The target is a BON domain protein from Symmachiella: MPGLVREDRKRNRLNSRDAEIEESVLENLRATSISFGESIACQCQDGRLVLTGTLPSYYHKQLAQEIAGQVEGVRVVINQIQVDFAKSSRPR

The starting binder is a nanobody (VHH), numbered sequentially along its chain: EVQLVESGGGLVQAGESLRLSCAASGSTSNILLWGWYRQPPGKQREGVAAIFKSGTAIYAESVKGRFAISKANAKNTVYLQMNSLRPEDTAVYYCKVLQNGRGYWGQGTQVTVSS

Predicted starting complex, target first:
Amino acid sequence: MPGLVREDRKRNRLNSRDAEIEESVLENLRATSISFGESIACQCQDGRLVLTGTLPSYYHKQLAQEIAGQVEGVRVVINQIQVDFAKSSRPR
Amino acid sequence: EVQLVESGGGLVQAGESLRLSCAASGSTSNILLWGWYRQPPGKQREGVAAIFKSGTAIYAESVKGRFAISKANAKNTVYLQMNSLRPEDTAVYYCKVLQNGRGYWGQGTQVTVSS
Repeated sequence: MPGLVREDRKRNRLNSRDAEIEESVLENLRATSISFGESIACQCQDGRLVLTGTLPSYYHKQLAQEIAGQVEGVRVVINQIQVDFAKSSRPR
Repeated sequence: EVQLVESGGGLVQAGESLRLSCAASGSTSNILLWGWYRQPPGKQREGVAAIFKSGTAIYAESVKGRFAISKANAKNTVYLQMNSLRPEDTAVYYCKVLQNGRGYWGQGTQVTVSS
């Protein structure tokens, strides 16, 4: 399947650019809060950035979304972060 | 490097208003967002409000409808208008910026709200 191999190489090239976007987003999130860096993951595909994780409030969820959207190359942010109001009070 | 100085704190009665200022100096290019944080007595520092380069503002639930963040780009200054103050708003208020992937803090200004 020659066409399948060519599609994989295209996706690898896009994944490399997407990885640079992911690193930039995570850098800005960590600079905002260490807990963002520990609690949030992101995945980018062709400028579509998906945020996942758990945060203690809607304020934090919105803050993460706006920070991610400021990074060059991000065309859209899909915010799948869950809000757990009890996170800061959980035993660890 | 950016330097931040907060001002406008003080002692007020419950229900009154205060306006905090955060003046940025030094290298002020590439600031992505300005934030106000506060640390109540004996508690952890918490986010209050943030404003982005785009002008988008976000607020903690506890202050929505009472506090307003704004910026004056020509003055490199961010303001926090605090209306209908309550004793639980008593805290040291800090300005923070995110610039070039780094966070920078001001020294803080005390706000005390008496009942």

The site is mostly helical, spanning the target's Asn28 to Ser33, its Tyr59 to Gln70, and a few residues near its C-terminus. Every structure and binding effect here comes from computation, not experiment. Each candidate carries substitutions in the binder and is compared with the incumbent, the best design so far.

Problem: What happens with arginine in place of Ala50, valine in place of Ile58 and alanine in place of the binder's Tyr59?

Solution: Predicted affinity decreases sharply, and no reliable pose emerges. In the starting design, Ile58 of CDR2 rests against the target's Tyr59, Gln62 and Leu63, while the other two make only slight contact. Valine may underfill this patch, or arginine crowd it.

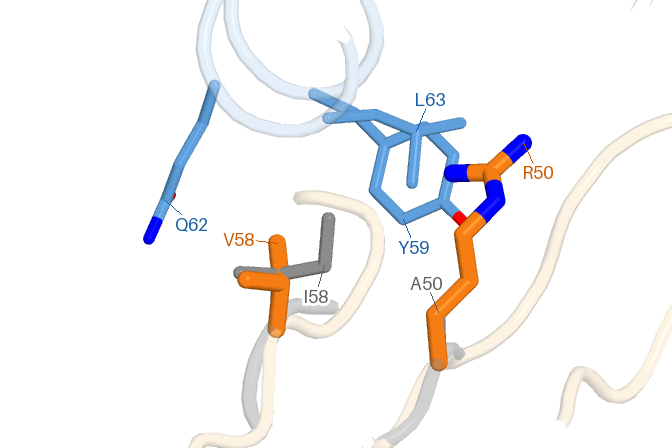
Valine at 58 and arginine at 50, overlaid on the earlier pose near the target's Tyr59, Gln62 and Leu63, with old side chains gray, new ones orange and target residues blue. Only one of the repeated predictions is pictured each time, with dashes for its possible hydrogen bonds; the description keeps to bonds found in a majority of the models.

Problem: How does the binder fare with tryptophan in place of its Tyr59, arginine in place of Leu98 and serine in place of Arg102?

Solution: It ranks far lower, without a dependable pose. Leu98 of CDR3 lies against the target's Asn28 and Ala31, where a long, charged arginine may fit poorly. The other two positions are peripheral but cannot be cleared of blame.

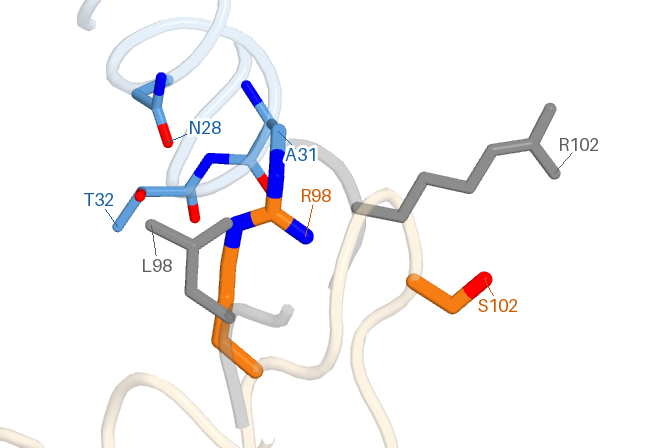
Arginine at 98 and serine at 102, with the target's Asn28, Ala31 and Thr32.

Problem: What follows from isoleucine in place of Leu32 and tyrosine in place of Gly103?

Solution: The pair is predicted to impair binding, and the pose becomes uncertain. In the incumbent, Leu32 of CDR1 meets the target's Gln70, and Gly103 of CDR3 grazes its Ala31. Either altered branching or a bulky ring could be responsible.

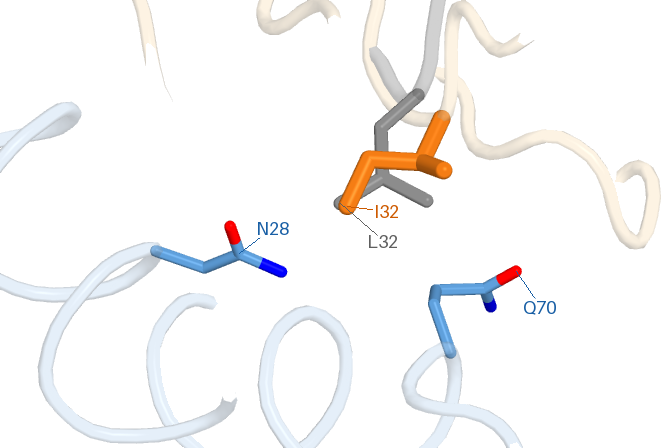
Isoleucine at 32, with the target's Asn28 and Gln70.

Problem: What about tryptophan in place of Phe52 and arginine in place of Leu98?

Solution: Predicted affinity decreases steeply, with no trustworthy pose. Phe52 of CDR2 sits against the target's Leu63, Glu66, Ile67 and Gln70, a partly hydrophobic helix face that suits a phenyl ring. Tryptophan may be too large, although arginine at 98 is again a suspect.

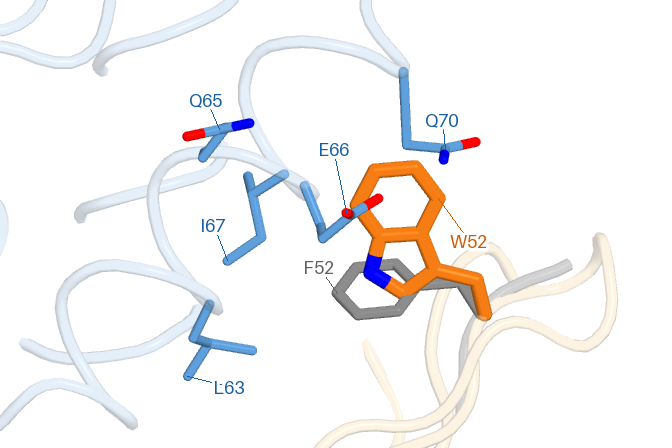
Tryptophan at 52, overlaid on the earlier pose by the target's Leu63, Glu66, Ile67 and Gln70.

Problem: How do asparagine in place of Leu33, tyrosine in place of Phe52 and serine in place of Leu98 perform?

Solution: They are predicted to impair binding severely, leaving no settled pose. Each adds polarity at a packing position, including Leu33 of CDR1, which touches the target's Ile67. Burying polar groups without partners is a plausible cost.

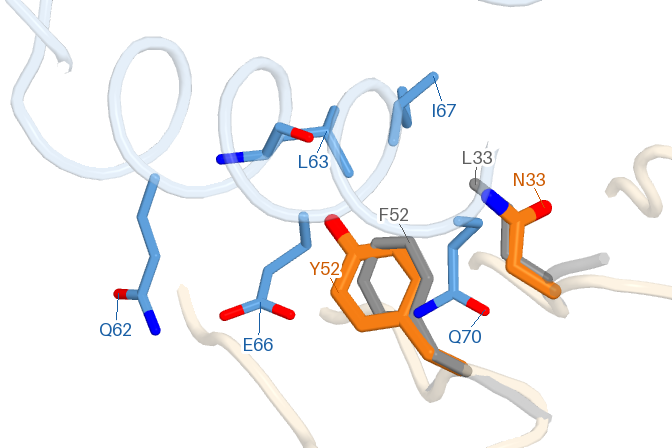
Tyrosine at 52 and asparagine at 33, overlaid on the earlier pose near the target's Leu63, Glu66 and Ile67.

Problem: What does alanine in place of Leu98 do?

Solution: It is predicted to improve binding, and this candidate becomes the incumbent. Leucine lay against the target's Asn28 and Ala31, whereas alanine nestles against Ala31 and Thr32. The binder's Leu32 shifts from the target's Gln70 to Asn28, and its Thr56 gains contact with Glu66. A small nonpolar side chain seems to let the surfaces settle together.

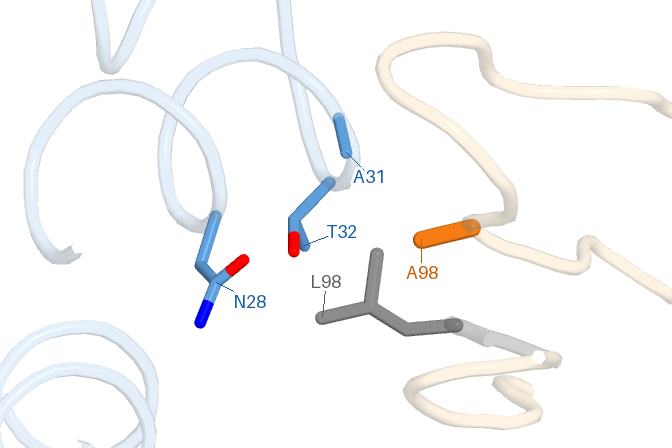
Alanine at 98, with the target's Asn28, Ala31 and Thr32.

Problem: What comes of proline in place of Phe52, alanine in place of Ser54 and aspartate in place of Thr56?

Solution: The candidate ranks far lower and cannot be placed with confidence. It gives up the phenyl ring and the Ser54 hydroxyl, at a position that hydrogen-bonds to the target's Gln70. Aspartate also brings a negative charge where Thr56 meets the target's Glu66. Any of these could hurt.

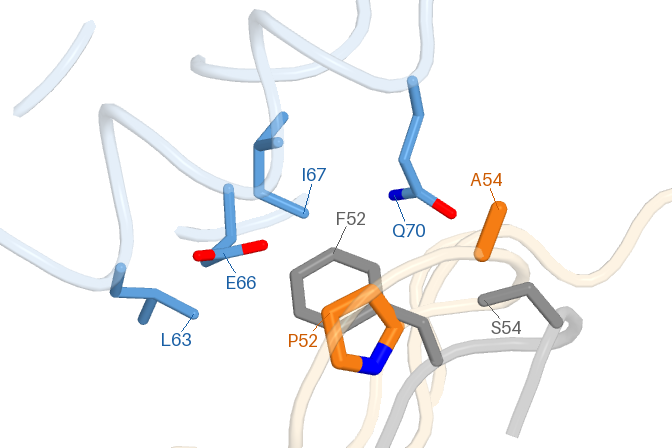
Proline at 52 and alanine at 54, with the target's Leu63, Glu66, Ile67 and Gln70.

Problem: How does predicted affinity respond to phenylalanine in place of Leu32 and valine in place of Gly103?

Solution: Predicted affinity decreases. Phe32 keeps leucine's contact with the target's Asn28, and Val103 presses on Ala31 and Thr32, where glycine only brushed Ala31. However, the binder's Leu33 loses the target's Ile67, Ala98 loses Ala31, and the Ser54 hydrogen bond to Gln70 disappears. Added bulk may displace established contacts.

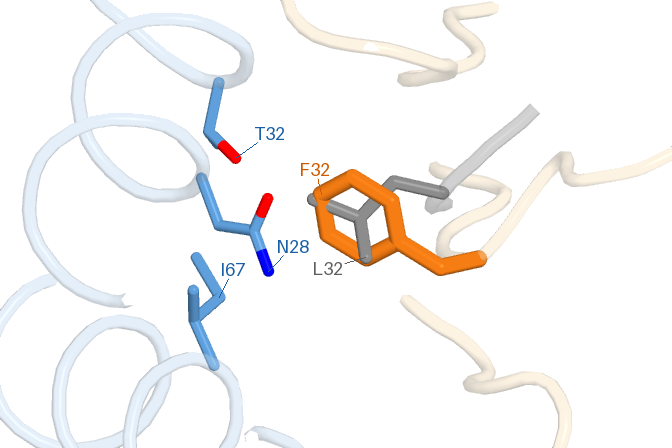
Phenylalanine at 32, with the target's Asn28, Thr32 and Ile67.

Problem: What is the effect of tyrosine in place of Phe52 and arginine in place of Thr56?

Solution: The pair is predicted to impair binding greatly, and no reliable pose remains. Arginine could in principle pair with the target's Glu66, which Thr56 touches. Its length, or tyrosine's hydroxyl near the target's Leu63 and Ile67, may outweigh that attraction.

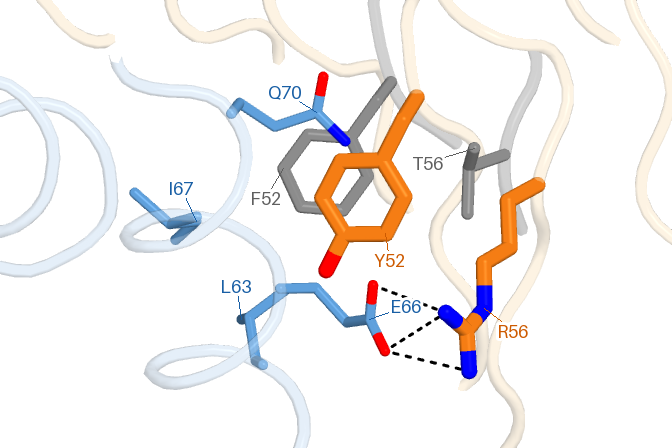
Tyrosine at 52 and arginine at 56, with the target's Leu63, Glu66, Ile67 and Gln70.

Problem: What happens with phenylalanine in place of the binder's Tyr59 and glycine in place of Arg102?

Solution: Predicted affinity is essentially unchanged, so the incumbent stays. Before and after, position 59 skims the target's Tyr59 and Gln62, and position 102 skims Ala31. Neither the hydroxyl nor the positive charge appears essential.

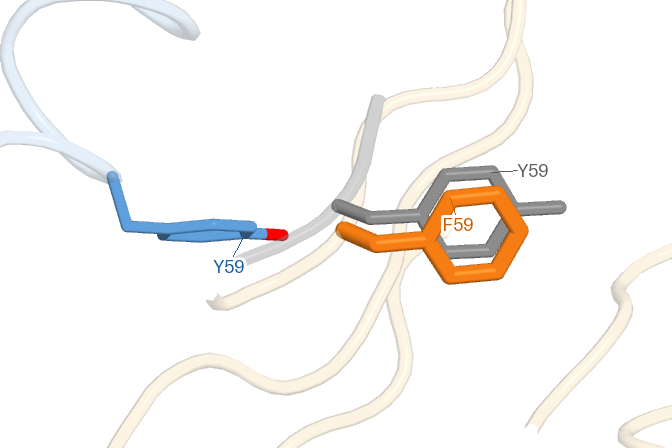
Phenylalanine at the binder's position 59, with the target's Tyr59.

Problem: Where do glutamine in place of Leu32, glutamine in place of Thr56 and asparagine in place of Lys96 leave the design?

Solution: It ranks lower. The glutamines make only glancing contacts where their predecessors rested on the target's Asn28 and Glu66. Lys96 of CDR3 hydrogen-bonds to the backbone of the target's Thr32, and asparagine, perhaps too short, does not. The binder's Ala98 packing and Ser54 hydrogen bond also vanish.

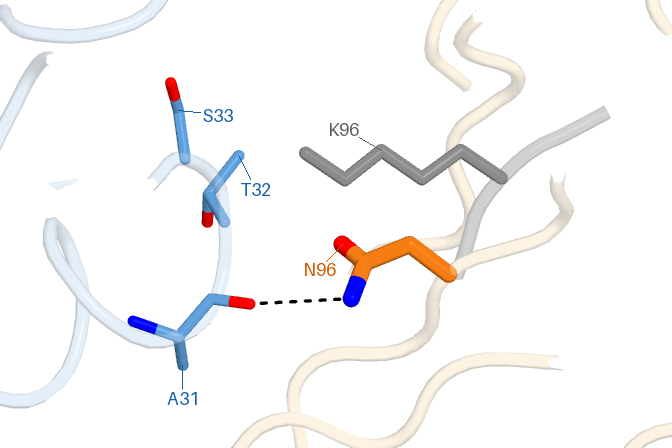
Asparagine at 96, with the target's Ala31, Thr32 and Ser33.

Problem: What about threonine in place of Ala57, glycine in place of Asn100 and proline in place of Gly103?

Solution: Predicted affinity increases, and all three carry forward. Positions 57 and 100 have no persistent target contact before or after. Pro103 lightly touches the target's Thr32 and Arg92 as well as Ala31, and the binder's Ile58 now reaches Glu66. Proline may stiffen CDR3 usefully, but no substitution can be credited alone.

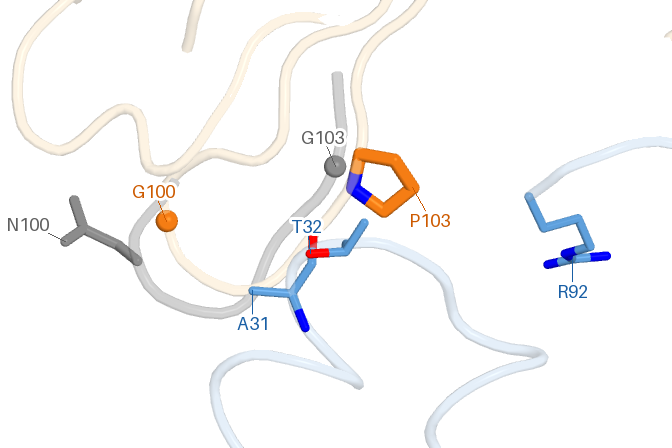
Proline at 103 and glycine at 100, with the target's Ala31, Thr32 and Arg92.

Problem: How do asparagine in place of Ser54 and threonine in place of Gly101 perform?

Solution: They are predicted to improve binding, giving a new incumbent. Asn54 preserves the hydrogen bond to the target's Gln70, and Thr101, like glycine, only brushes Arg30 and Ala31. These contacts do not explain the gain.

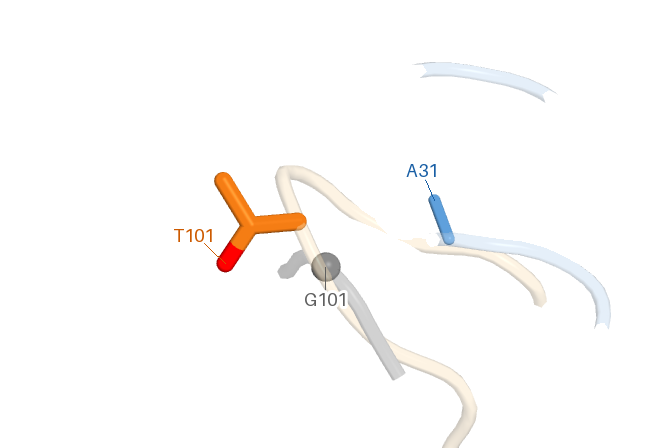
Threonine at 101, with the target's Ala31.

Problem: What follows from phenylalanine in place of Lys96 and alanine in place of Pro103?

Solution: The candidate ranks lower. Phe96 leans on the target's Thr32 but cannot supply lysine's hydrogen bond to its backbone. Pro103 sits against Thr32 in the incumbent, whereas alanine merely grazes Ala31. Ala98 loses Thr32 too, and a new contact between the binder's Leu32 and the target's Ile67 apparently fails to compensate.

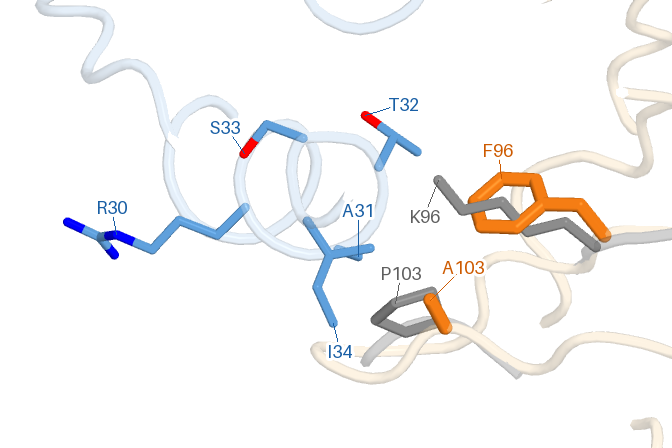
Alanine at 103 and phenylalanine at 96, with the target's Arg30 through Ile34.

Problem: What results from phenylalanine in place of Leu32, phenylalanine in place of the binder's Tyr59 and lysine in place of Pro103?

Solution: Predicted affinity decreases sharply. Phe32 adds the target's Ala31 to its Asn28 contact, and position 59 stays marginal. Lys103 trades the target's Thr32 for Ala31, Ser33, Ile34 and the like-charged Arg92. The binder's Leu33 gains the target's Leu63, but Ala98 loses Thr32 and Ala50 loses its backbone hydrogen bond to the target's Tyr59. Broader contact need not mean a better fit.

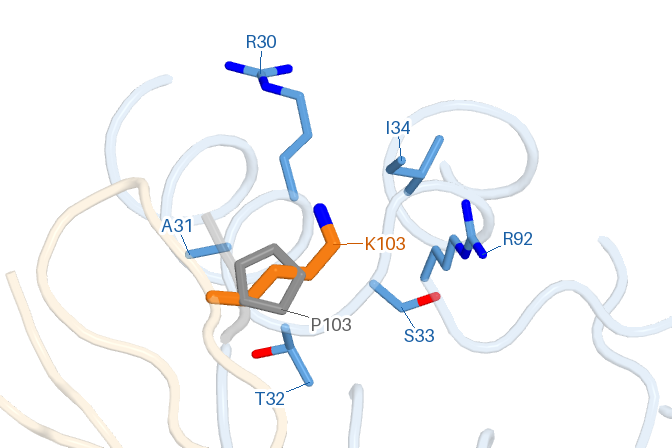
Lysine at 103, with the target's Arg30 through Ile34 and Arg92.

Problem: What happens with serine in place of Asn54, asparagine in place of Gly100 and glycine in place of Pro103?

Solution: These reversions are predicted to impair binding. Position 54 still hydrogen-bonds to the target's Gln70, and position 100 only grazes Ala31 either way. Gly103 exchanges proline's packing against Thr32 for a hydrogen bond between its backbone and that of Ala31. Lost packing or rigidity may contribute.

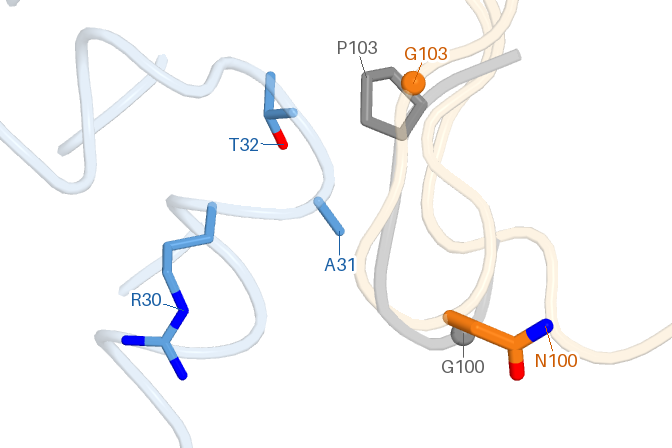
Glycine at 103 and asparagine at 100, with the target's Arg30, Ala31 and Thr32.

The best design overall carries Asn54, Thr57, Ala98, Gly100, Thr101 and Pro103. It ranks far higher than the start, with a confidently predicted interface: EVQLVESGGGLVQAGESLRLSCAASGSTSNILLWGWYRQPPGKQREGVAAIFKNGTTIYAESVKGRFAISKANAKNTVYLQMNSLRPEDTAVYYCKVAQGTRPYWGQGTQVTVSS

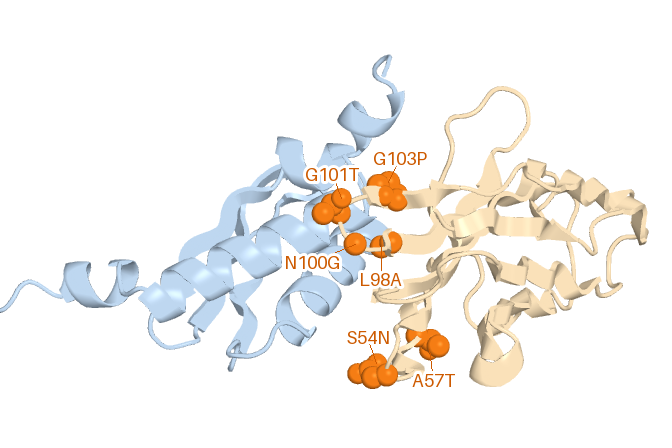
The final complex, with the target pale blue, the binder pale orange and side chains that differ from the start as orange spheres.

Against the target's helix from Tyr59 to Gln70, the predictions favor nonpolar side chains at the binder's Leu33, Phe52 and Ile58, a compact threonine at 56 beside Glu66, and a hydrogen-bonding residue at 54 for Gln70. The backbone of the binder's Ala49 and Ala50 hydrogen-bonds to the target's Tyr59.

Around the target's Asn28 to Thr32, they favor leucine at binder position 32, lysine at 96 to reach the backbone, alanine at 98 and proline at 103. Only the benefit of alanine was isolated, so the other preferences are inferences from combined substitutions. The predictions argue against replacing Phe52, adding polarity at 32 or 33, losing the Lys96 hydrogen bond, and putting large side chains at 98 or 103.